User: What chemical problem does this site on the antibiotic biosynthesis monooxygenase from Alphaproteobacteria pose for a nanobody?

Target: MVFEIARLTIDPPRAAEFEAAVAQAESLFRADAGCTGFALQRVEEEAGGYQLVVGWTSIAAHNDVFRATQNFQDWRALAGPFFTEPPQVIHTSTVIGTVSIA

Starting nanobody: QVQLVESGGGLVQAGGSLRLSCAASGRTDSIYAMGWFRQAPGKERDIVAAIYSRGGDTYYADSVKGRFTISRDNAKNTVYLQMNSLKPEDTAVYYCNAKVYDSSTRTFYSSWGQGTQVTVSS

Modelled complex:
């Protein structure tokens, strides 16, 4: 199991509208065979900064399968218009401790 | 609820073929996606292939593209994984998964099969 960590940047006055769009998109992720959890976090130090955290069974579940689906395209249509720069994406594994975003 | 039962695993020589089956029962009309996952010793469970109920679209991990085919027989509520050109690195326990929508709670959950062993000898 891995986490997708996506750093997202939006125009701060549009924060409420963006958060509503992400809430609408949540089911697109959770319906996917490889998705194990979903969360949107606001970056407290940066107005308009967000971190999308998605649980995946593997990097391939995200990159090879989900990103090829219509659900991914629907996510881009809902959230993409808010981005002021391209998302920066990494994947992490938990090596010490426990993390849950169910 | 949805229950899944895998079958079709076994021992096969490299270059050979196997077909896995996953029979679904229960509230099968609530399934949004089914997939095959595999877990080799000391590794985490990894996606192999997925098939979506809407449109019947299929997707594959890069490591199996061109060798494996996922398919569905709706009359039997069964999903198959045809595995061709098998390699020793395909050795794993293969699990069937279903993503199921529960309309009463408006949430998704996963149902997993028990797993079936595939061993590819060189």
């Amino acid at each position: 199991m891995v986490f997708e960590i996506a750093r997202l940047t939006i125009d701060p006055p549009r924060a409420a509208e963006f958060e509503a769009a992400v809430a609408q998109a949540e089911s697109l992720f959770r319906a996917d065979a490889g998705c194990t959890g979903f969360a949107l976090q606001r970056v407290e130090e940066e107005a308009g900064g967000y971190q999308l955290v998605v649980g995946w069974t593997s990097i391939a579940a995200h990159n090879d399968v989900f990103r090829a689906t219509q659900n991914f395209q629907d996510w881009r249509a809902l959230a993409g218009p808010f981005f002021t720069e391209p998302p920066q994406v990494i994947h992490t594994s938990t090596v010490i401790g426990t993390v849950s975003i169910a | 609820q949805v229950q899944l039962v895998e079958s079709g695993g076994g021992l096969v020589q490299a270059g050979g073929s196997l077909r896995l089956s996953c029979a679904a029962s229960g509230r099968t009309d609530s399934i949004y996606a089914m997939g095959w996952f595999r877990q080799a010793p000391g590794k985490e469970r990894d996606i192999v292939a997925a098939i979506y109920s809407r449109g019947g679209d299929t997707y594959y991990a890069d490591s199996v593209k061109g060798r494996f085919t996922i398919s569905r027989d709706n009359a039997k509520n069964t999903v198959y994984l045809q595995m061709n050109s098998l390699k020793p690195e395909d050795t794993a326990v293969y699990y069937c998964n279903a993503k199921v929508y529960d309309s009463s709670t408006r949430t998704f959950y996963s149902s997993w099969g028990q797993g079936t062993q595939v061993t590819v000898s060189s």

Expert: Its helices and loops mix small alanines and a valine with acidic and polar groups, so a binder must cover shallow nonpolar patches without leaving those groups stripped of water and unpaired. All structures and outcomes here are computed, so they are plausible but untested. Numbering is sequential along each chain, and the starting nanobody is the first baseline.

User: What does Y52F+R54Q do? In CDR2, Tyr52 hydrogen-bonds to target Asp32 and packs against it and Thr69, while Arg54 grazes target Gln70.

Expert: Predicted affinity falls sharply, and no reliable pose emerges. Phenylalanine may leave a dry ring beside the carboxylate, but the two replacements cannot be separated.

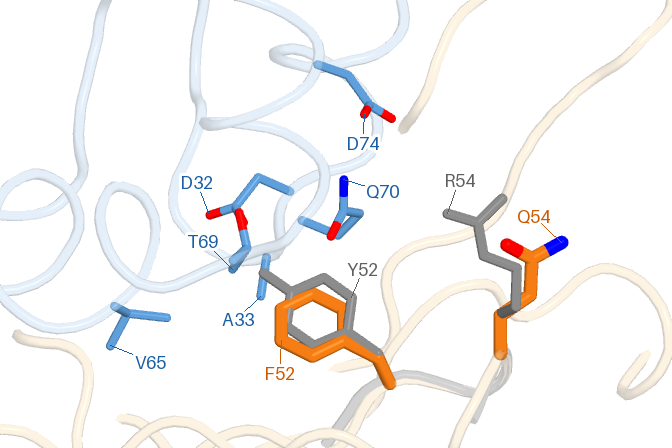
Y52F+R54Q overlaid on the baseline pose near target Asp32, Thr69 and Gln70, with old side chains gray, new ones orange and target residues blue. Each close-up shows one of several predicted models, with close polar atoms joined by dashes; the text follows the consensus of the predictions, so the two can differ.

User: And F108Y? Phe108, in CDR3, lies against target Arg30 and Ala31.

Expert: One added hydroxyl brings a steep fall in predicted affinity. The model cannot place this design with confidence; perhaps the ring's tip has no room or partner for a polar group.

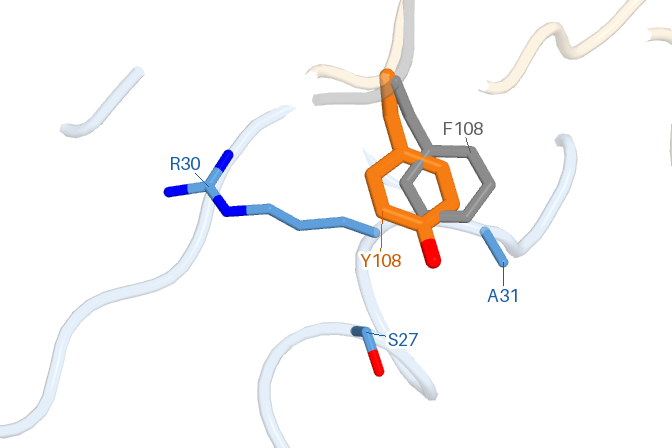
F108Y on the baseline pose, beside target Ser27, Arg30 and Ala31.

User: What about A33K+K99I? The binder's Ala33, in CDR1, brushes target Ala31 and Ala33. Lys99, in CDR3, lies along target residues 31 to 33 and hydrogen-bonds to the backbone of Cys35.

Expert: Predicted affinity falls a long way, leaving no dependable pose. Isoleucine cannot donate that hydrogen bond, and lysine at 33 may crowd the loop. Either could be responsible.

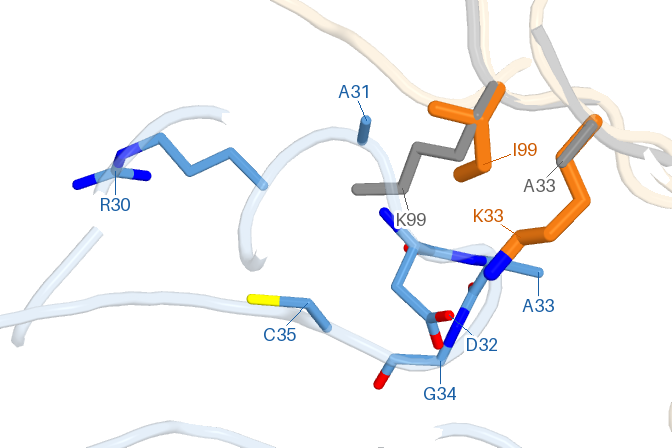
A33K+K99I on the baseline pose, along target Arg30 to Cys35.

User: How does F108D fare, in place of the ring on target Arg30 and Ala31?

Expert: It suffers a large fall in predicted affinity, with no settled pose. Aspartate could in principle pair with the arginine, but probably sacrifices too much nonpolar contact.

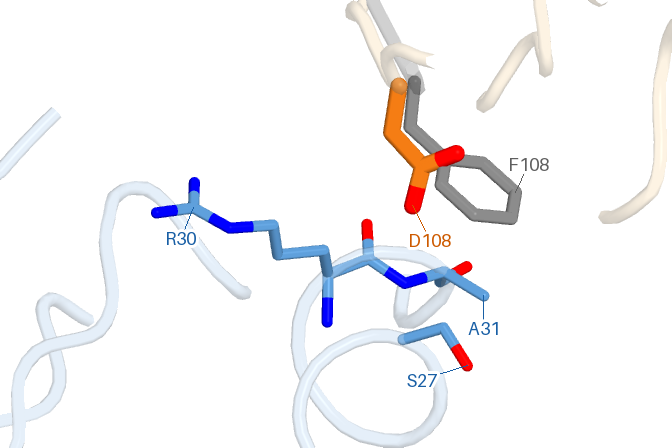
F108D on the baseline pose, near target Arg30 and Ala31.

User: What of R54T+K99G, replacing the arginine near target Gln70 and the lysine bonded to the Cys35 backbone?

Expert: Again predicted affinity falls steeply and the placement is uncertain. Glycine removes both packing and an amine suited to backbone carbonyls, a plausible cause, though position 54 also changes.

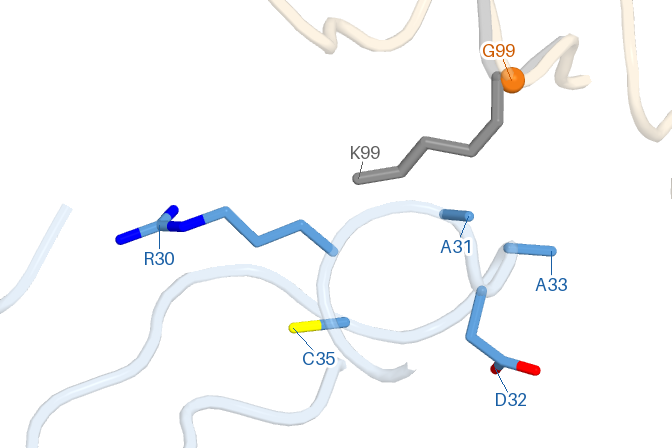
K99G on the baseline pose, by target Arg30, Asp32 and Cys35.

User: And Y32I+Y59D? Tyr32, in CDR1, rests on target Ala31, and Tyr59, in CDR2, covers target Val65, Ala68 and Thr69.

Expert: The pair causes a large fall in predicted affinity, with no trustworthy pose. Aspartate would bring charge to a largely nonpolar patch near target Asp64, but losing the ring at 32 may matter too.

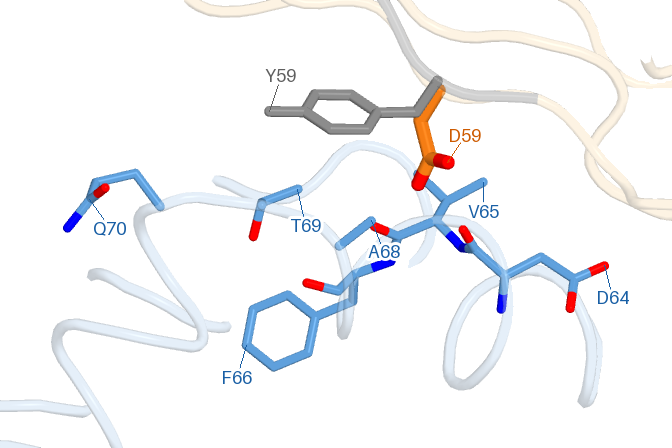
Y59D on the baseline pose, near target Asp64, Val65, Ala68 and Thr69.

User: What happens with Y32F+Y52F, at the tyrosines touching target Ala31 and Asp32?

Expert: Predicted affinity falls heavily, and the pose is unresolved. Both rings remain, which points to the hydroxyls. Y52F is shared with the first design, making it a suspect, but it is not isolated.

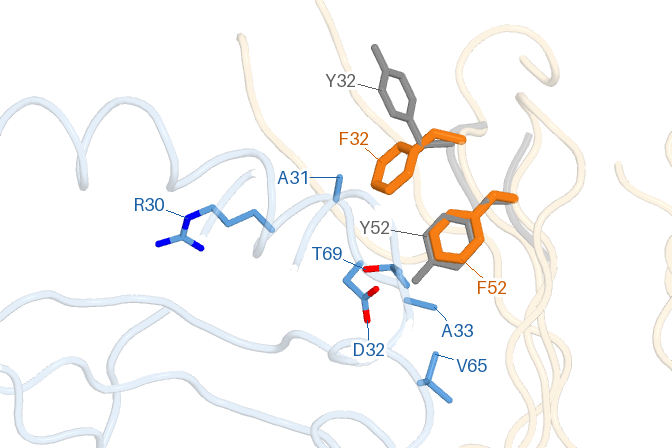
Y32F+Y52F on the baseline pose, near target Ala31, Asp32 and Thr69.

User: And K99T+F108Y, at the two CDR3 residues that contact target Ala31 and its neighbours?

Expert: Here too the fall in predicted affinity is large, with no convincing pose. F108Y does that alone, so this says little about threonine.

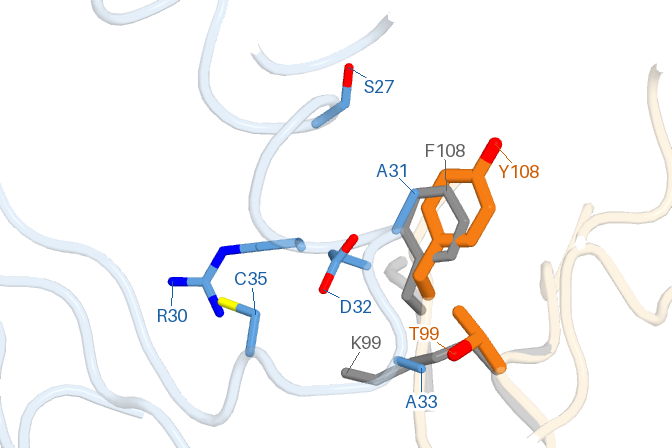
K99T+F108Y on the baseline pose, beside target Arg30, Ala31 and Cys35.

User: What does Y52K do, where the tyrosine meets target Asp32 and Thr69?

Expert: Predicted affinity falls far below the baseline. No firm pose supports a salt bridge to Asp32; the amine may be too costly to bury here.

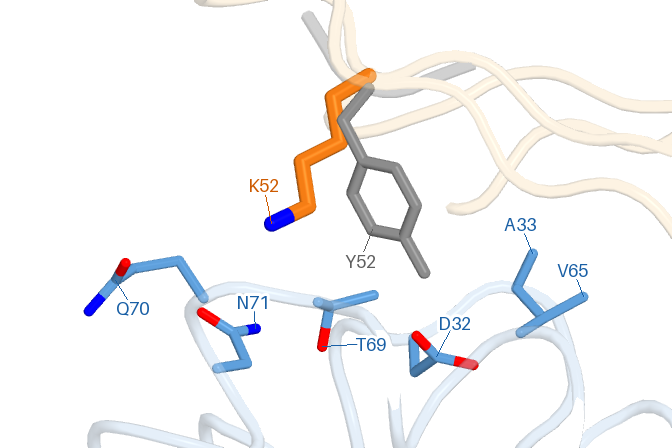
Y52K on the baseline pose, near target Asp32 and Thr69.

User: How about F108V, changing the contact with target Arg30 and Ala31?

Expert: Valine gives a sharp fall in predicted affinity and no credible pose. It is nonpolar, but probably too short to cover the same surface.

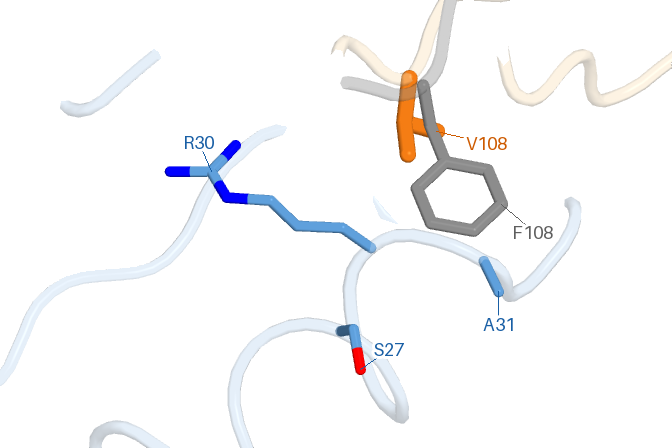
F108V on the baseline pose, facing target Arg30 and Ala31.

User: And F108I, against those same target residues?

Expert: Predicted affinity also falls steeply, with the pose undetermined. This spot seems to need the flat shape of phenylalanine as well as its hydrophobicity.

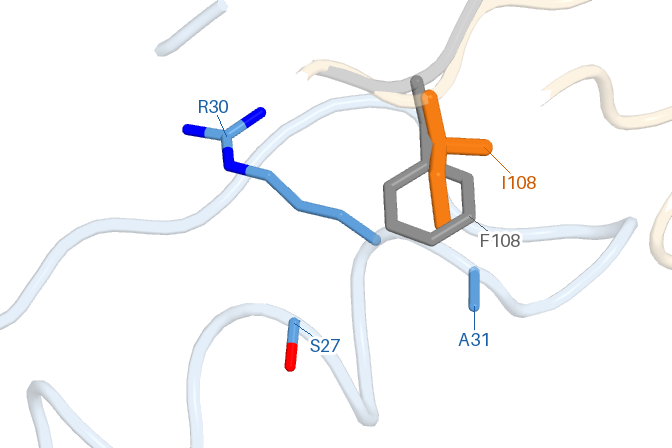
F108I on the baseline pose, near target Ser27, Arg30 and Ala31.

User: What about N97H? Asn97, in CDR3, only skims target Ala33.

Expert: Predicted affinity rises, and this design becomes the baseline. His97 packs against that alanine, so its ring probably fills space that asparagine leaves open while remaining polar.

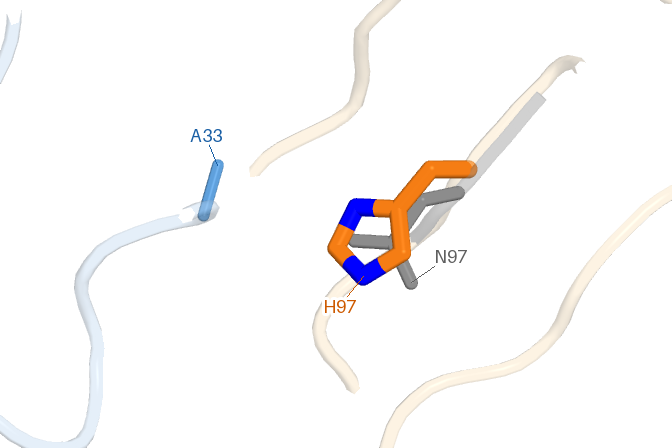
N97H beside target Ala33.

User: And A33T, at the binder alanine that lightly touches target Ala31 and Ala33?

Expert: This brings a rise in predicted affinity and joins N97H in the baseline. Thr33 lightly touches both alanines and now target Asp32 too. Binder Phe37 picks up packing on target Ala33 while Lys99 gives it up, suggesting that a little extra bulk reseats the loop.

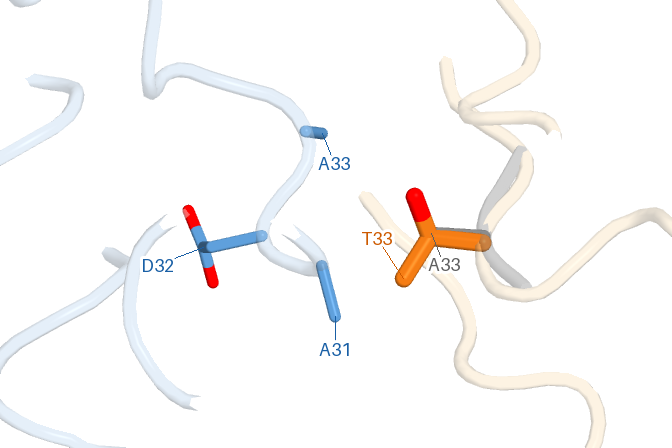
A33T next to target Ala31, Asp32 and Ala33.

User: What does Y52M do? Tyr52 currently hydrogen-bonds to target Asp32 and packs on Thr69.

Expert: Predicted affinity holds about level, and the baseline keeps tyrosine. Met52 makes no lasting target contact, so that hydrogen bond is dispensable in this background. Methionine may be flexible enough to stay out of the way, or the two retained replacements may cushion the loss.

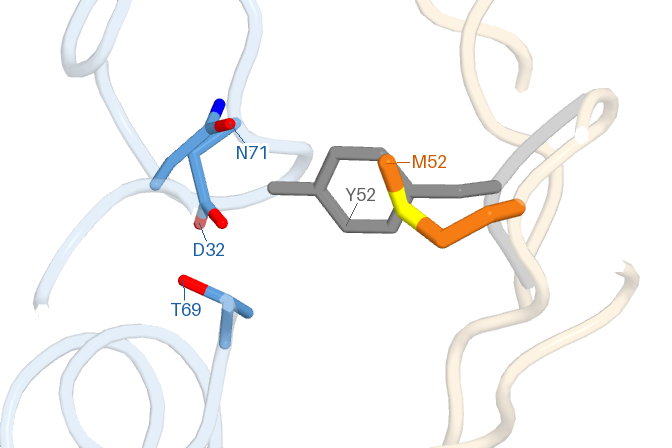
Y52M near target Asp32, Thr69 and Asn71.

User: And S53L+T105R? Neither Ser53, in CDR2, nor Thr105, in CDR3, touches the target consistently.

Expert: Predicted affinity rises, and both enter the baseline. Neither new side chain makes a persistent contact either, so the contacts do not explain the gain, and neither replacement can take the credit alone.

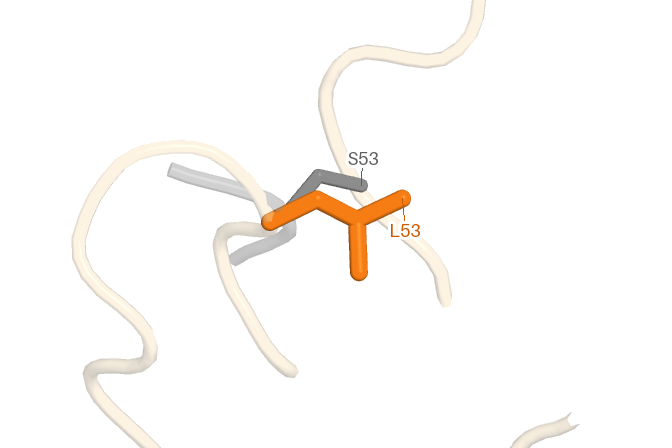
S53L, with no target residue close enough to be drawn.

User: What of Y52R+F108L? Tyr52 now bonds to target Asp32 and packs against it, Thr69 and Asn71, while Phe108 covers target Ser27, Arg30 and Ala31.

Expert: A large fall in predicted affinity follows, with no reliable pose. This echoes lysine at 52 and the branched residues at 108, though the shares are unknown.

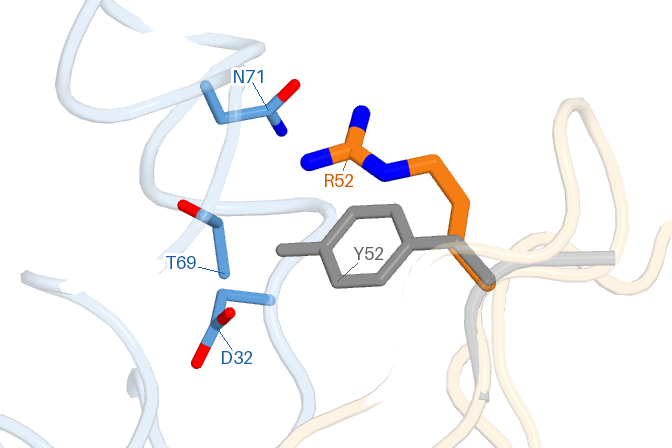
Y52R on the baseline pose, near target Asp32, Thr69 and Asn71.

User: And A50D? Ala50, in CDR2, makes glancing contact with target Ala33 and Val65.

Expert: Predicted affinity falls sharply, and the model finds no clear placement. A carboxylate would probably be buried between nonpolar residues, close to the like charge of target Asp32.

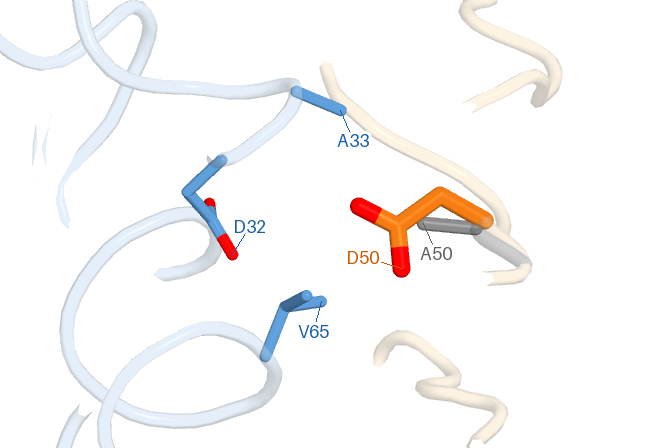
A50D on the baseline pose, near target Asp32, Ala33 and Val65.

User: Which design comes out best overall?

Expert: The one carrying A33T+S53L+N97H+T105R, whose predicted affinity is far above the start and whose modelled interface is confident.

Final nanobody: QVQLVESGGGLVQAGGSLRLSCAASGRTDSIYTMGWFRQAPGKERDIVAAIYLRGGDTYYADSVKGRFTISRDNAKNTVYLQMNSLKPEDTAVYYCHAKVYDSSRRTFYSSWGQGTQVTVSS

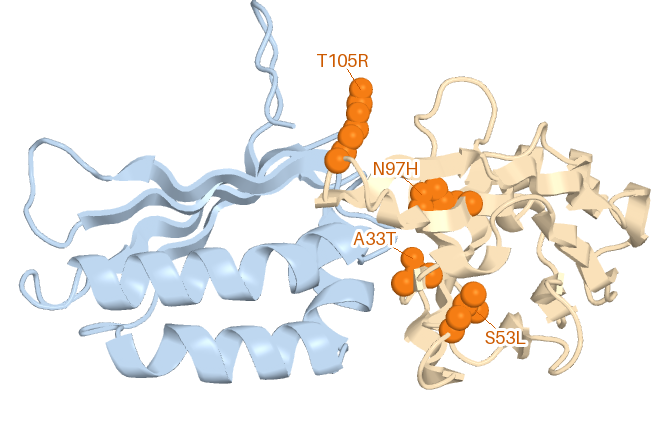
The final complex, with the target pale blue, the binder pale orange and side chains that differ from the start as orange spheres.

User: So what does this target want from a binder?

Expert: The predictions favor a close fit around target residues 30 to 35. Phe108 has the clearest support, as an unsubstituted aromatic ring on Ser27, Arg30 and Ala31. In the final model, binder Thr33 hydrogen-bonds to the backbone of target Ala31, His97 packs on target Ala33, and Lys99 bonds to the backbone of target Arg30, Asp32 and Cys35. Lys99 looks worth keeping, though it is never replaced alone.

Binder Tyr59 and Ile47 cover the nonpolar patch around target Val65, and Tyr52 pairs with target Asp32, although methionine is tolerated there. The framework, left unvaried, adds Phe37 on target Ala33 and Thr57, plus hydrogen bonds from Glu44, Asp46 and Asp62 to target Met1, Ser58 and Asp64 respectively. Leu53 and Arg105 help as a pair, for unclear reasons.

The predictions favor modest growth at 33 and 97, and argue against acid at 50, positive charge at 52, and tyrosine, aspartate or branched aliphatic side chains at 108.